# Refining a three-helix minibinder against a LAGLIDADG-domain protein

## The starting design and how it sits

The target is a homing endonuclease LAGLIDADG domain-containing protein from Enterococcus, possibly shown here as a single domain. Proteins of this family typically recognize and cut specific DNA sites.

Target sequence: MGLKLSEQERKIATILSTGVVYTIIIDSSVDCQDPSKQNKLHKLGVWKYFNGKKNKGTLTSTLSKNELLDKLEFIFGKNMISLKKSNGSPFQGLPI

The binder is an 83-residue minibinder made of three helices.

Starting design: DDDDDDEEEEARKEFKKLFKKIKKKIKEVKKKASSELIKFLEHILKNLKRFAKSEEDAEVIVNVVDLVLKLVELIEKNVKKKS

Modelled complex:
């Protein structure tokens, strides 16, 4: 093993190599700015463009689609989630 | 709706900005990087280019590009500490 990455670098590289990007739309009736829900959301992966006002965002997560849907529905309620999986991991084959 | 179109266009602009920044940072890091780290950075850049060509949703692309930028910034910081 010739490559030495810090713990933080390795964590990000692992998400890039094993994670999947999802497009997520949460029903407009749901208040996505609730602080308790925001904390639970951040544990699911790395979010982008999720500001709470549009109930739409993208998430890079290591969870499968079914696992992610289950967790999101637990947070926001059944049938409140539209979830689209992007093509697979962008960085398969990373040397880590 | 019209808000979604504006977000897509903003994401395309953000992609171009971030991708250029990533390329510049990789070029600078390679000046001080080990051969193993250079290979890793080139692999990262190659995969990012491939992903950006294959993915149609700019917001999805920018999510990945932002993660790559975070990774490259951490690498840059750590390489500077060792110099």
């Amino acid at each position: 093993m010739g490559l030495k990455l810090s713990e933080q670098e390795r964590k990000i590289a692992t998400i890039l190599s094993t994670g999947v990007v999802y497009t997520i739309i949460i029903d407009s009736s749901v208040d996505c700015q609730d602080p308790s829900k925001q904390n639970k959301l951040h544990k699911l992966g790395v979010w982008k463009y999720f500001n709470g006002k549009k109930n739409k965002g993208t998430l890079t997560s290591t969870l499968s689609k079914n696992e992610l849907l289950d967790k999101l529905e637990f947070i926001f309620g059944k049938n409140m989630i539209s979830l689209k999986k992007s093509n697979g991991s962008p960085f398969q084959g990373l040397p880590i | 709706d019209d808000d979604d179109d504006d977000e897509e266009e903003e994401a395309r602009k953000e992609f171009k900005k971030l991708f250029k920044k990533i390329k510049k940072k990789i070029k600078e890091v390679k000046k001080k990087a080990s051969s193993e780290l250079i290979k890793f950075l080139e692999h990262i850049l190659k995969n990012l280019k491939r992903f950006a060509k294959s993915e149609e949703d700019a917001e999805v692309i920018v999510n990945v590009v932002d993660l790559v930028l975070k990774l490259v910034e951490l690498i840059e910081k750590n390489v500077k500490k060792k110099s």

Every structure, contact and outcome below comes from a structure prediction model; nothing has been measured in an assay.

The starting binder's helix 1 offers acids to the target's lysines: Glu7 pairs with Lys54, and Glu14 with Lys48. Helix 2 lies along the target's loops, where the binder's Phe40 and Ile44 meet Leu3, Leu5, Phe91 and Leu94. Helix 3 crosses strands and a helix, with the binder's Leu67, Val68 and Leu71 against the target's Ile12, Leu16 and Val46.

Each candidate below is built on the running best, and replaces it only if it is predicted to do better.

## Glutamate for Asp3, tyrosine for Phe51, glutamate for Val60

The first candidate carries three mutations. In the starting binder, Asp3 only grazes the target's Lys54, Phe51 rests on Pro90, and Val60 rests on Val21. Together the changes are predicted to be harmless, neither helping nor hurting, so the starting design remains the running best. Binder Glu60 gains a hydrogen bond to the target's Thr23 and a salt bridge with Lys84, while Glu3 and Tyr51 keep their predecessors' contacts. Why the added contacts bring no gain is not clear from the model.

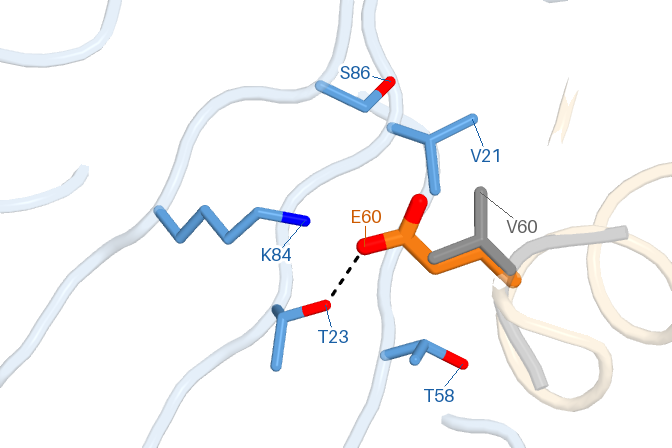
Glutamate (orange) in place of the binder's Val60 (gray), near the target's Val21, Thr23, Thr58, Lys84 and Ser86 (blue). The close-ups each come from a single predicted structure, whose polar contacts are dashed; the text goes by what most predictions agree on, which may be fewer bonds.

## Leucine for Phe51, isoleucine for Glu59, asparagine for Leu71

Here Phe51 again starts on the target's Pro90, Glu59 forms a salt bridge with Lys56, and Leu71 nestles against Glu9 and Ile12. The trio is predicted to destabilize the complex severely, and the running best stands. The model cannot place this variant with confidence, so no new contacts can be read. Burying polar Asn71 near the target's Ile12 is probably unfavorable, but the three mutations cannot be separated.

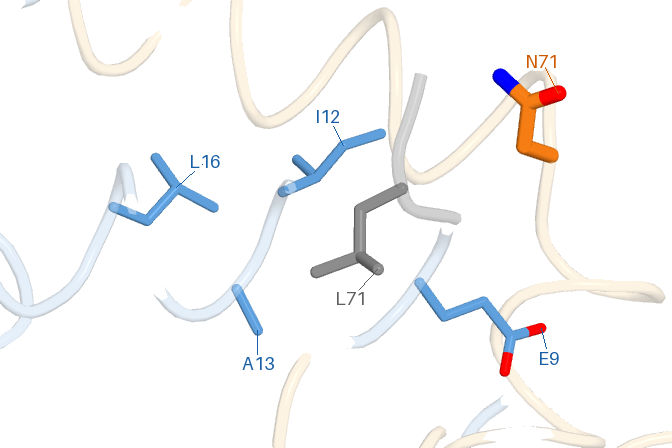
Asparagine in place of the binder's Leu71, laid onto the earlier design's pose, near the target's Glu9, Ile12, Ala13 and Leu16.

## Alanine for Val62

The binder's Val62, on helix 3, touches the target's Lys48 and Tyr49. Trimming it to alanine is predicted to be harmless, and the running best is unchanged. Ala62 still reaches Lys48 but loses Tyr49, as expected of a shorter side chain. This background seems to tolerate that small loss.

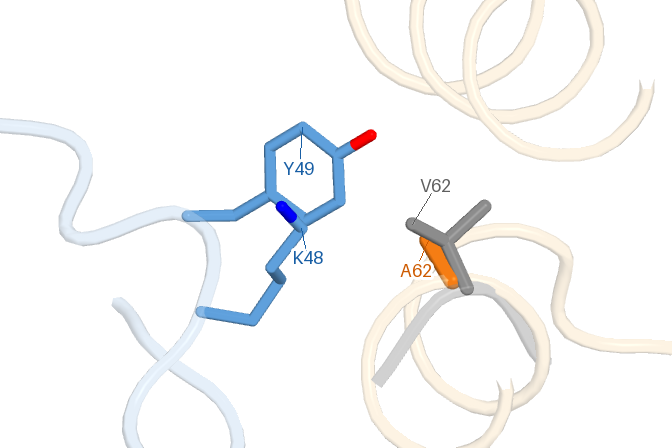
Alanine in place of the binder's Val62, beside the target's Lys48 and Tyr49.

## Tyrosine for Glu7, leucine for Phe51, serine for Ile75

The binder's Glu7 forms a salt bridge with the target's Lys54, Phe51 covers Pro90, and Ile75 packs against Glu9 while its backbone hydrogen-bonds to that same residue. With all three replaced, the candidate is predicted to bind far more weakly, so it is set aside. Its pose is too uncertain to show new contacts. Losing Glu7's negative charge opposite a lysine likely costs something, though the share of each mutation is unknown.

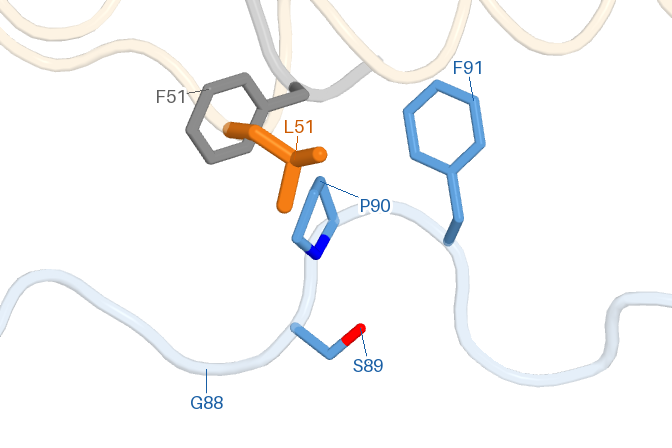
Leucine in place of the binder's Phe51, laid onto the earlier design's pose, near the target's Gly88, Ser89, Pro90 and Phe91.

## Tyrosine for Phe51

This candidate tests tyrosine alone where the binder's Phe51 meets the target's Pro90. The swap is predicted to be harmless, and the running best stays put. Tyr51 keeps the contact with Pro90, presumably because it is also a large aromatic. Elsewhere, the binder's Asp66 picks up a salt bridge with Lys48.

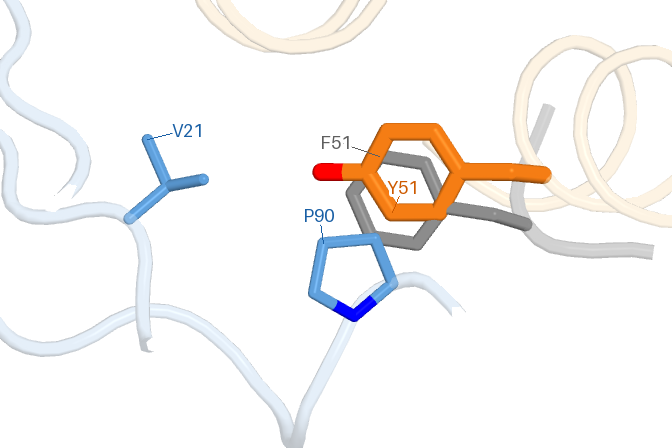
Tyrosine in place of the binder's Phe51, near the target's Val21 and Pro90.

## Glutamate for Val60

Now the mutation at Val60, which touches the target's Val21, is made by itself. It is predicted to be helpful, and this candidate becomes the running best. Glu60 keeps Val21, adds Ser86, hydrogen-bonds to Thr23 and forms a salt bridge with Lys84. Placing a negative charge beside that lysine is the likely benefit. The binder's Glu55 also gains a hydrogen bond to the backbone of the target's Asn87.

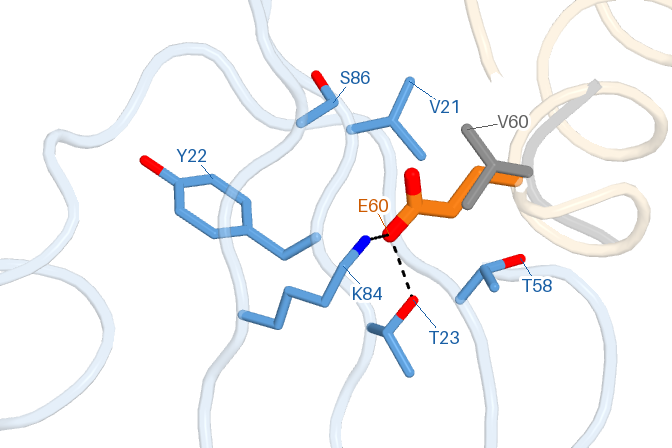
Glutamate in place of the binder's Val60, near the target's Val21, Tyr22, Thr23, Thr58, Lys84 and Ser86.

## Methionine for Glu36

On helix 2, the binder's Glu36 leans on the target's Gly2. Putting methionine there is predicted to be very harmful, and the running best holds. Met36 finds no lasting contact, and the salt bridges from the binder's Glu7 to Lys54 and Glu59 to Lys56 vanish too. The mutation removes a charge, but the contacts at this site do not explain so large a loss.

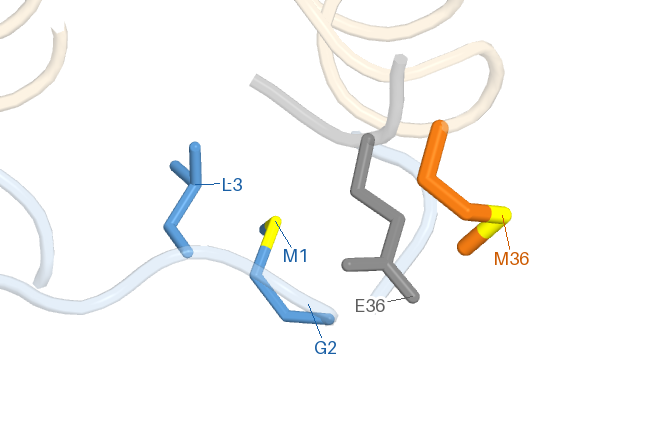
Methionine in place of the binder's Glu36, near the target's Met1, Gly2 and Leu3.

## Phenylalanine for Leu74

The binder's Leu74, late in helix 3, packs on the target's Gln8 and Glu9. Phenylalanine in its place is predicted to destabilize the complex badly, leaving the running best as it was. No reliable pose emerges. The larger ring may simply not fit the space leucine fills.

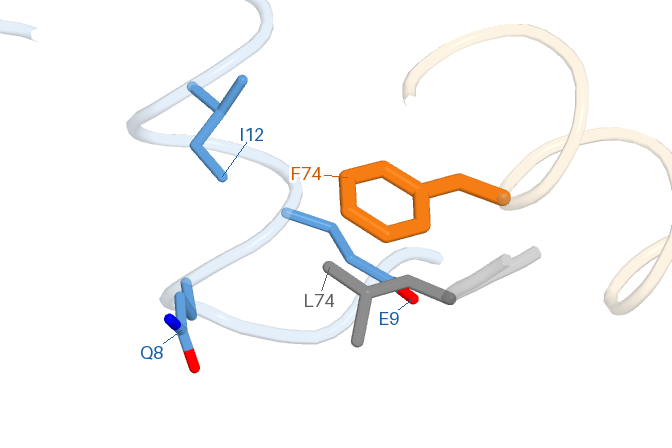
Phenylalanine in place of the binder's Leu74, near the target's Gln8, Glu9 and Ile12.

## Glycine for Ala52

The binder's Ala52 sits near the end of helix 2 and makes no steady contact with the target. Even so, glycine here is predicted to bind more weakly, and the mutation is not kept. Gly52 touches nothing either, while contacts nearby shift: the binder's Glu56 takes over the hydrogen bond to Asn87's backbone from Glu55. Glycine's flexibility probably loosens the helix.

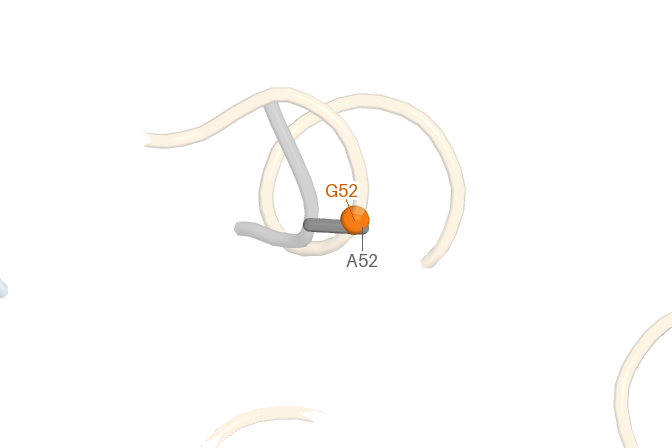
Glycine in place of the binder's Ala52, with no target residue close enough to be drawn.

## Asparagine for Glu60

The running best's Glu60 touches the target's Val21 and Ser86, hydrogen-bonds to Thr23 and pairs with Lys84. Asparagine, similar in polarity but uncharged, is predicted to be harmful, so Glu60 stays. Asn60 retains only Val21. The lost charge opposite Lys84 is the likeliest reason.

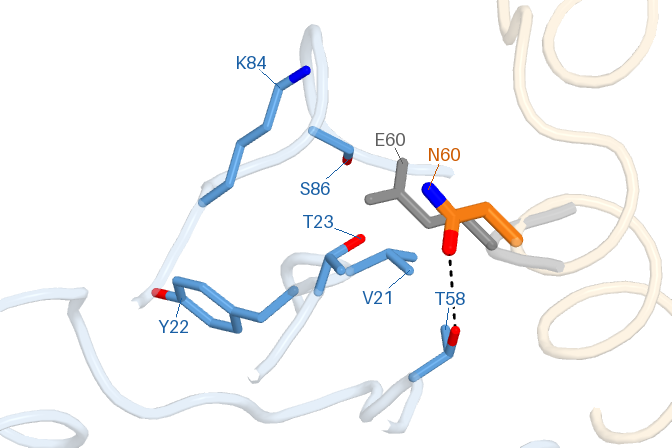
Asparagine in place of the binder's Glu60, near the target's Val21, Tyr22, Thr23, Thr58, Lys84 and Ser86.

## Glycine for Glu14

In helix 1, the binder's Glu14 forms a salt bridge with the target's Lys48. Replacing it with glycine is predicted to weaken binding drastically, and the running best remains. The model gives no trustworthy placement for the variant. Glycine has no side chain with which to answer the lysine's charge, which plausibly accounts for at least part of the loss.

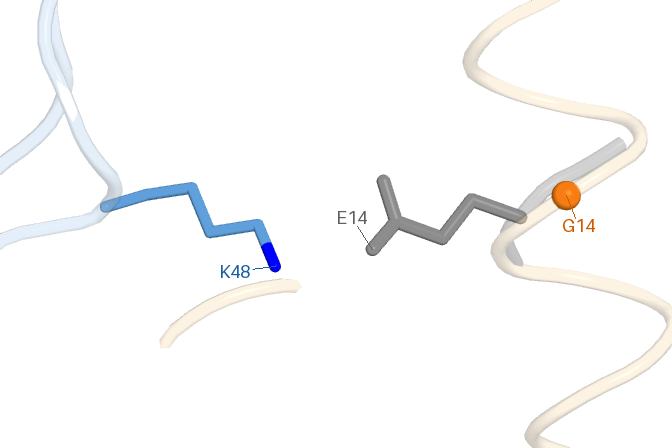
Glycine in place of the binder's Glu14, laid onto the earlier design's pose, near the target's Lys48.

## Asparagine for His43, alanine for Asn47, histidine for Phe51

All three positions lie on helix 2. The binder's His43 hydrogen-bonds to the backbone of the target's Gln92 and Gly93 and packs on Gly93 and Leu94; Asn47 packs on Phe91 and hydrogen-bonds to Gln92's backbone; Phe51 covers Pro90. The combination is predicted to destabilize the complex, and is dropped. Asn43 moves to Pro95, Ala47 keeps only Phe91, and His51 hydrogen-bonds to Pro90's backbone and packs on Phe91. Alanine cannot replace Asn47's side-chain hydrogen bond, a probable cost, but the blame cannot be divided.

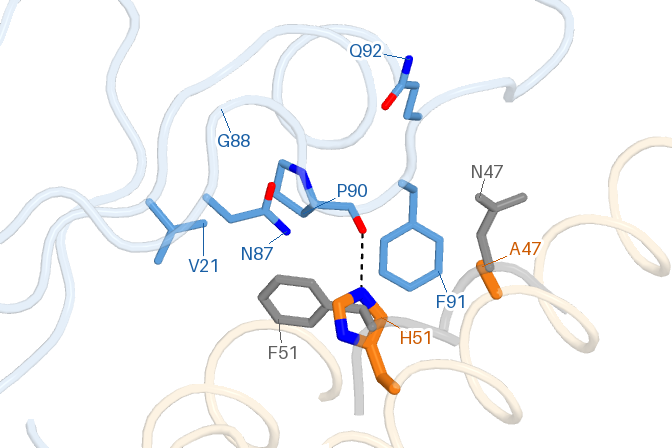
Histidine in place of the binder's Phe51 and alanine in place of Asn47, near the target's Val21, Asn87, Gly88, Pro90, Phe91 and Gln92.

## Leucine for Glu36

Leucine now takes the place of the binder's Glu36, which rests on the target's Gly2. This candidate, too, is predicted to bind far more weakly, and the running best is kept. Its pose is uncertain. Like methionine, leucine removes the negative charge, which may matter here, although no contact shows how.

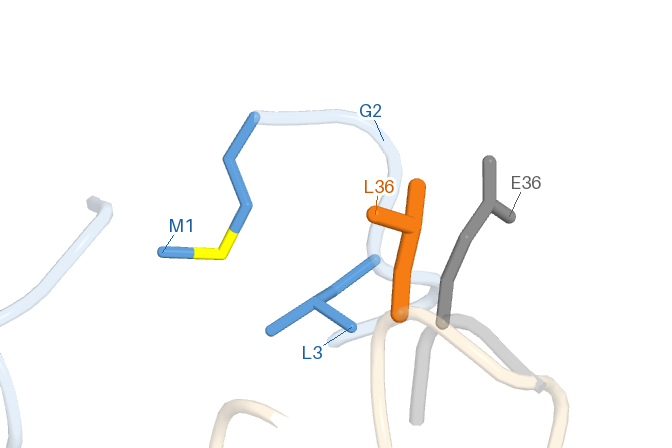
Leucine in place of the binder's Glu36, near the target's Met1, Gly2 and Leu3.

## Tyrosine for Glu59, glutamate for Val62, tryptophan for Asn63

On helix 3, the binder's Glu59 pairs with the target's Lys56 and Val62 touches Lys48. Asn63 hydrogen-bonds to Thr58, Thr60 and the backbone of Val46 and Thr58, and also packs on Lys48 and Thr58. Changing all three is predicted to be severely harmful, so none is carried forward. No confident new contacts appear. Tryptophan is much bulkier than asparagine and may crowd the site, but no single mutation can be blamed.

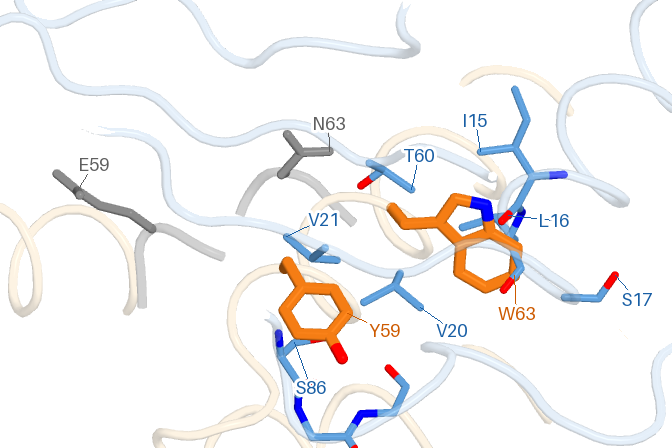
Tryptophan in place of the binder's Asn63 and tyrosine in place of Glu59, laid onto the earlier design's pose, near the target's Ile15, Leu16, Ser17, Val20, Val21, Thr60, Ser86, Asn87 and Gly88.

## Isoleucine for Asn78

The binder's Asn78, near the end of helix 3, hydrogen-bonds to the target's Glu9. Isoleucine is predicted to be harmful here, and the running best persists. Ile78 packs on Leu3 and Leu5 instead, but the whole pose shifts, and the salt bridges from the binder's Glu7 to Lys54 and Glu14 to Lys48 disappear. The new greasy contacts apparently do not repay the lost polar ones.

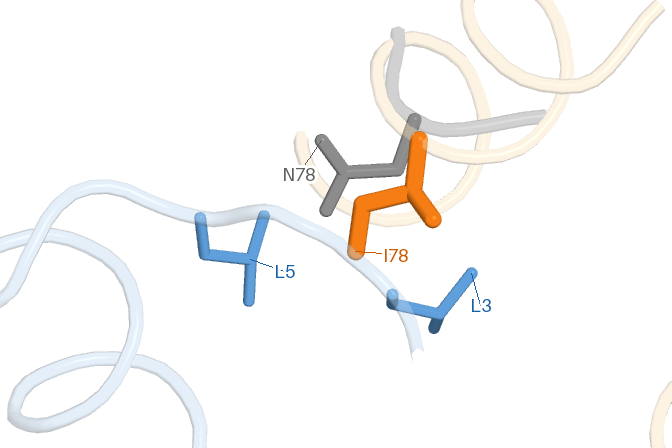
Isoleucine in place of the binder's Asn78, with the old binder laid onto the new pose, near the target's Leu3 and Leu5.

## Alanine for Val68

The binder's Val68 packs on the target's Leu16 and Phe91. Shortening it to alanine is predicted to stabilize the complex, and the candidate becomes the running best, now with Glu60 and Ala68. Ala68 keeps Phe91 but gives up Leu16, while the binder's Phe51 gains Val21 and Ser86. The smaller side chain may ease crowding, though the contacts do not settle the matter.

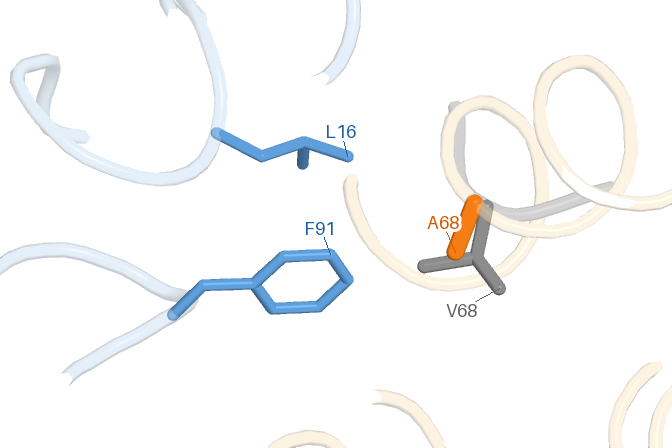
Alanine in place of the binder's Val68, near the target's Leu16 and Phe91.

## Alanine for Val62, in the new background

The mutation tried earlier on the starting design returns. In the running best, the binder's Val62 touches the target's Tyr49. This time alanine is predicted to be very harmful, and Val62 stays. Ala62 keeps no steady contact, whereas in the starting background it still held Lys48. Its small size likely leaves a gap, but why the penalty is so much larger now is unclear.

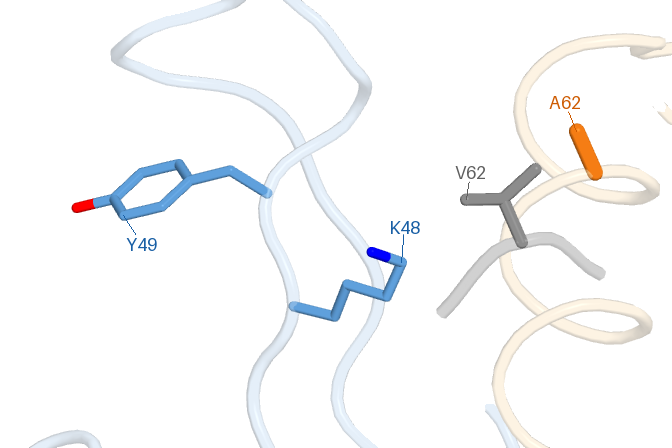
Alanine in place of the binder's Val62, near the target's Lys48 and Tyr49.

## Glycine for Ser54, leucine for Glu55, serine for Asp57

These mutations fall around the turn between helices 2 and 3. The binder's Ser54 barely meets the target's Asn87; Glu55 packs on Ser86 and Asn87 and hydrogen-bonds to Asn87's side chain and backbone; Asp57 hydrogen-bonds to Thr23 and pairs with Lys84. The set is predicted to bind far more weakly, and the running best survives. None of the three new residues holds a steady contact. Losing two acids, one of them paired with a lysine, is a reasonable suspect, with the individual shares unresolved.

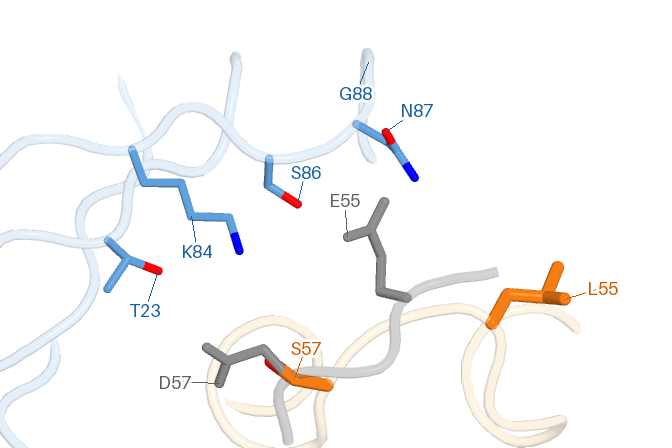
Leucine in place of the binder's Glu55 and serine in place of Asp57, near the target's Thr23, Lys84, Ser86, Asn87 and Gly88.

## Serine for His43, serine for Asn63, arginine for Asn78

The binder's His43 packs on the target's Leu94. Asn63 packs on Lys48 and hydrogen-bonds to Thr58, Thr60 and the backbone of Val46 and Thr58, while Asn78 hydrogen-bonds to Glu9. This trio is predicted to bind more tightly, and all three mutations enter the running best. Ser43 makes only glancing contacts, and Ser63 keeps Lys48 and one hydrogen bond to Thr58. Arg78 forms a salt bridge with Glu9 and hydrogen-bonds to Lys4's backbone. That new charge pairing is the most visible gain, but the trio was never split.

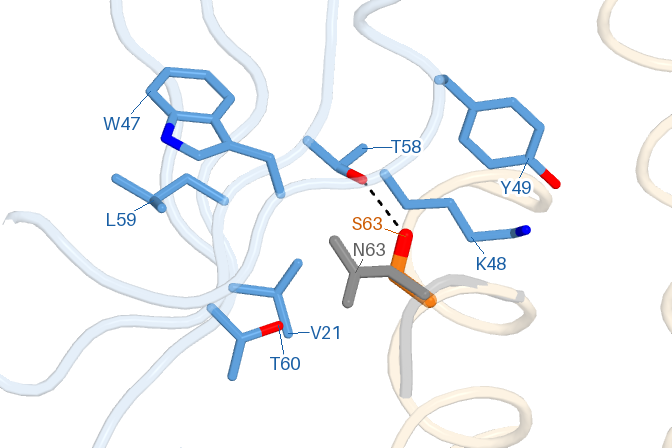
Serine in place of the binder's Asn63, near the target's Val21, Trp47, Lys48, Tyr49, Thr58, Leu59 and Thr60.

## The overall best

The last candidate is the overall best, and is predicted to bind far more tightly than the starting design. It differs by five mutations: Ser43, Glu60, Ser63, Ala68 and Arg78.

Final design: DDDDDDEEEEARKEFKKLFKKIKKKIKEVKKKASSELIKFLESILKNLKRFAKSEEDAEEIVSVVDLALKLVELIEKRVKKKS

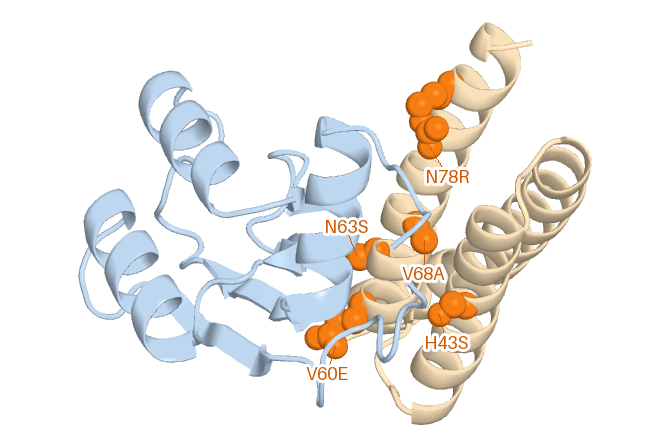
The whole final complex, target in pale blue and binder in pale orange, with the side chains that differ from the start shown as orange spheres.

## What this target wants from a binder

The predictions favor acids facing the target's lysines. Glutamate at binder position 60, opposite Lys84, is the clearest case: it helps alone, and asparagine there is worse. Glu14, opposite Lys48, should not become glycine. Glu55 and Asp57 look worth keeping, though they were changed only together. Glu36 also appears important, since both methionine and leucine fail badly, for reasons the contacts leave open.

Near the target's Glu9 the preference reverses. At position 78, polar asparagine is favored over isoleucine, and arginine, with its positive charge, arrives in a successful trio.

The greasy contacts need the right size. Leu74 should not grow to phenylalanine, and position 68 favors alanine over valine. Val62 is best left alone, because alanine is harmless in one background and very harmful in another. Position 51, against Pro90, accepts phenylalanine or tyrosine; leucine and histidine appear only in failed combinations, so their own effects are unknown. Serine at 43 and 63 is acceptable within the winning trio, but unproven alone.

Finally, the predictions advise against glycine within the helices, even at Ala52, which never touches the target.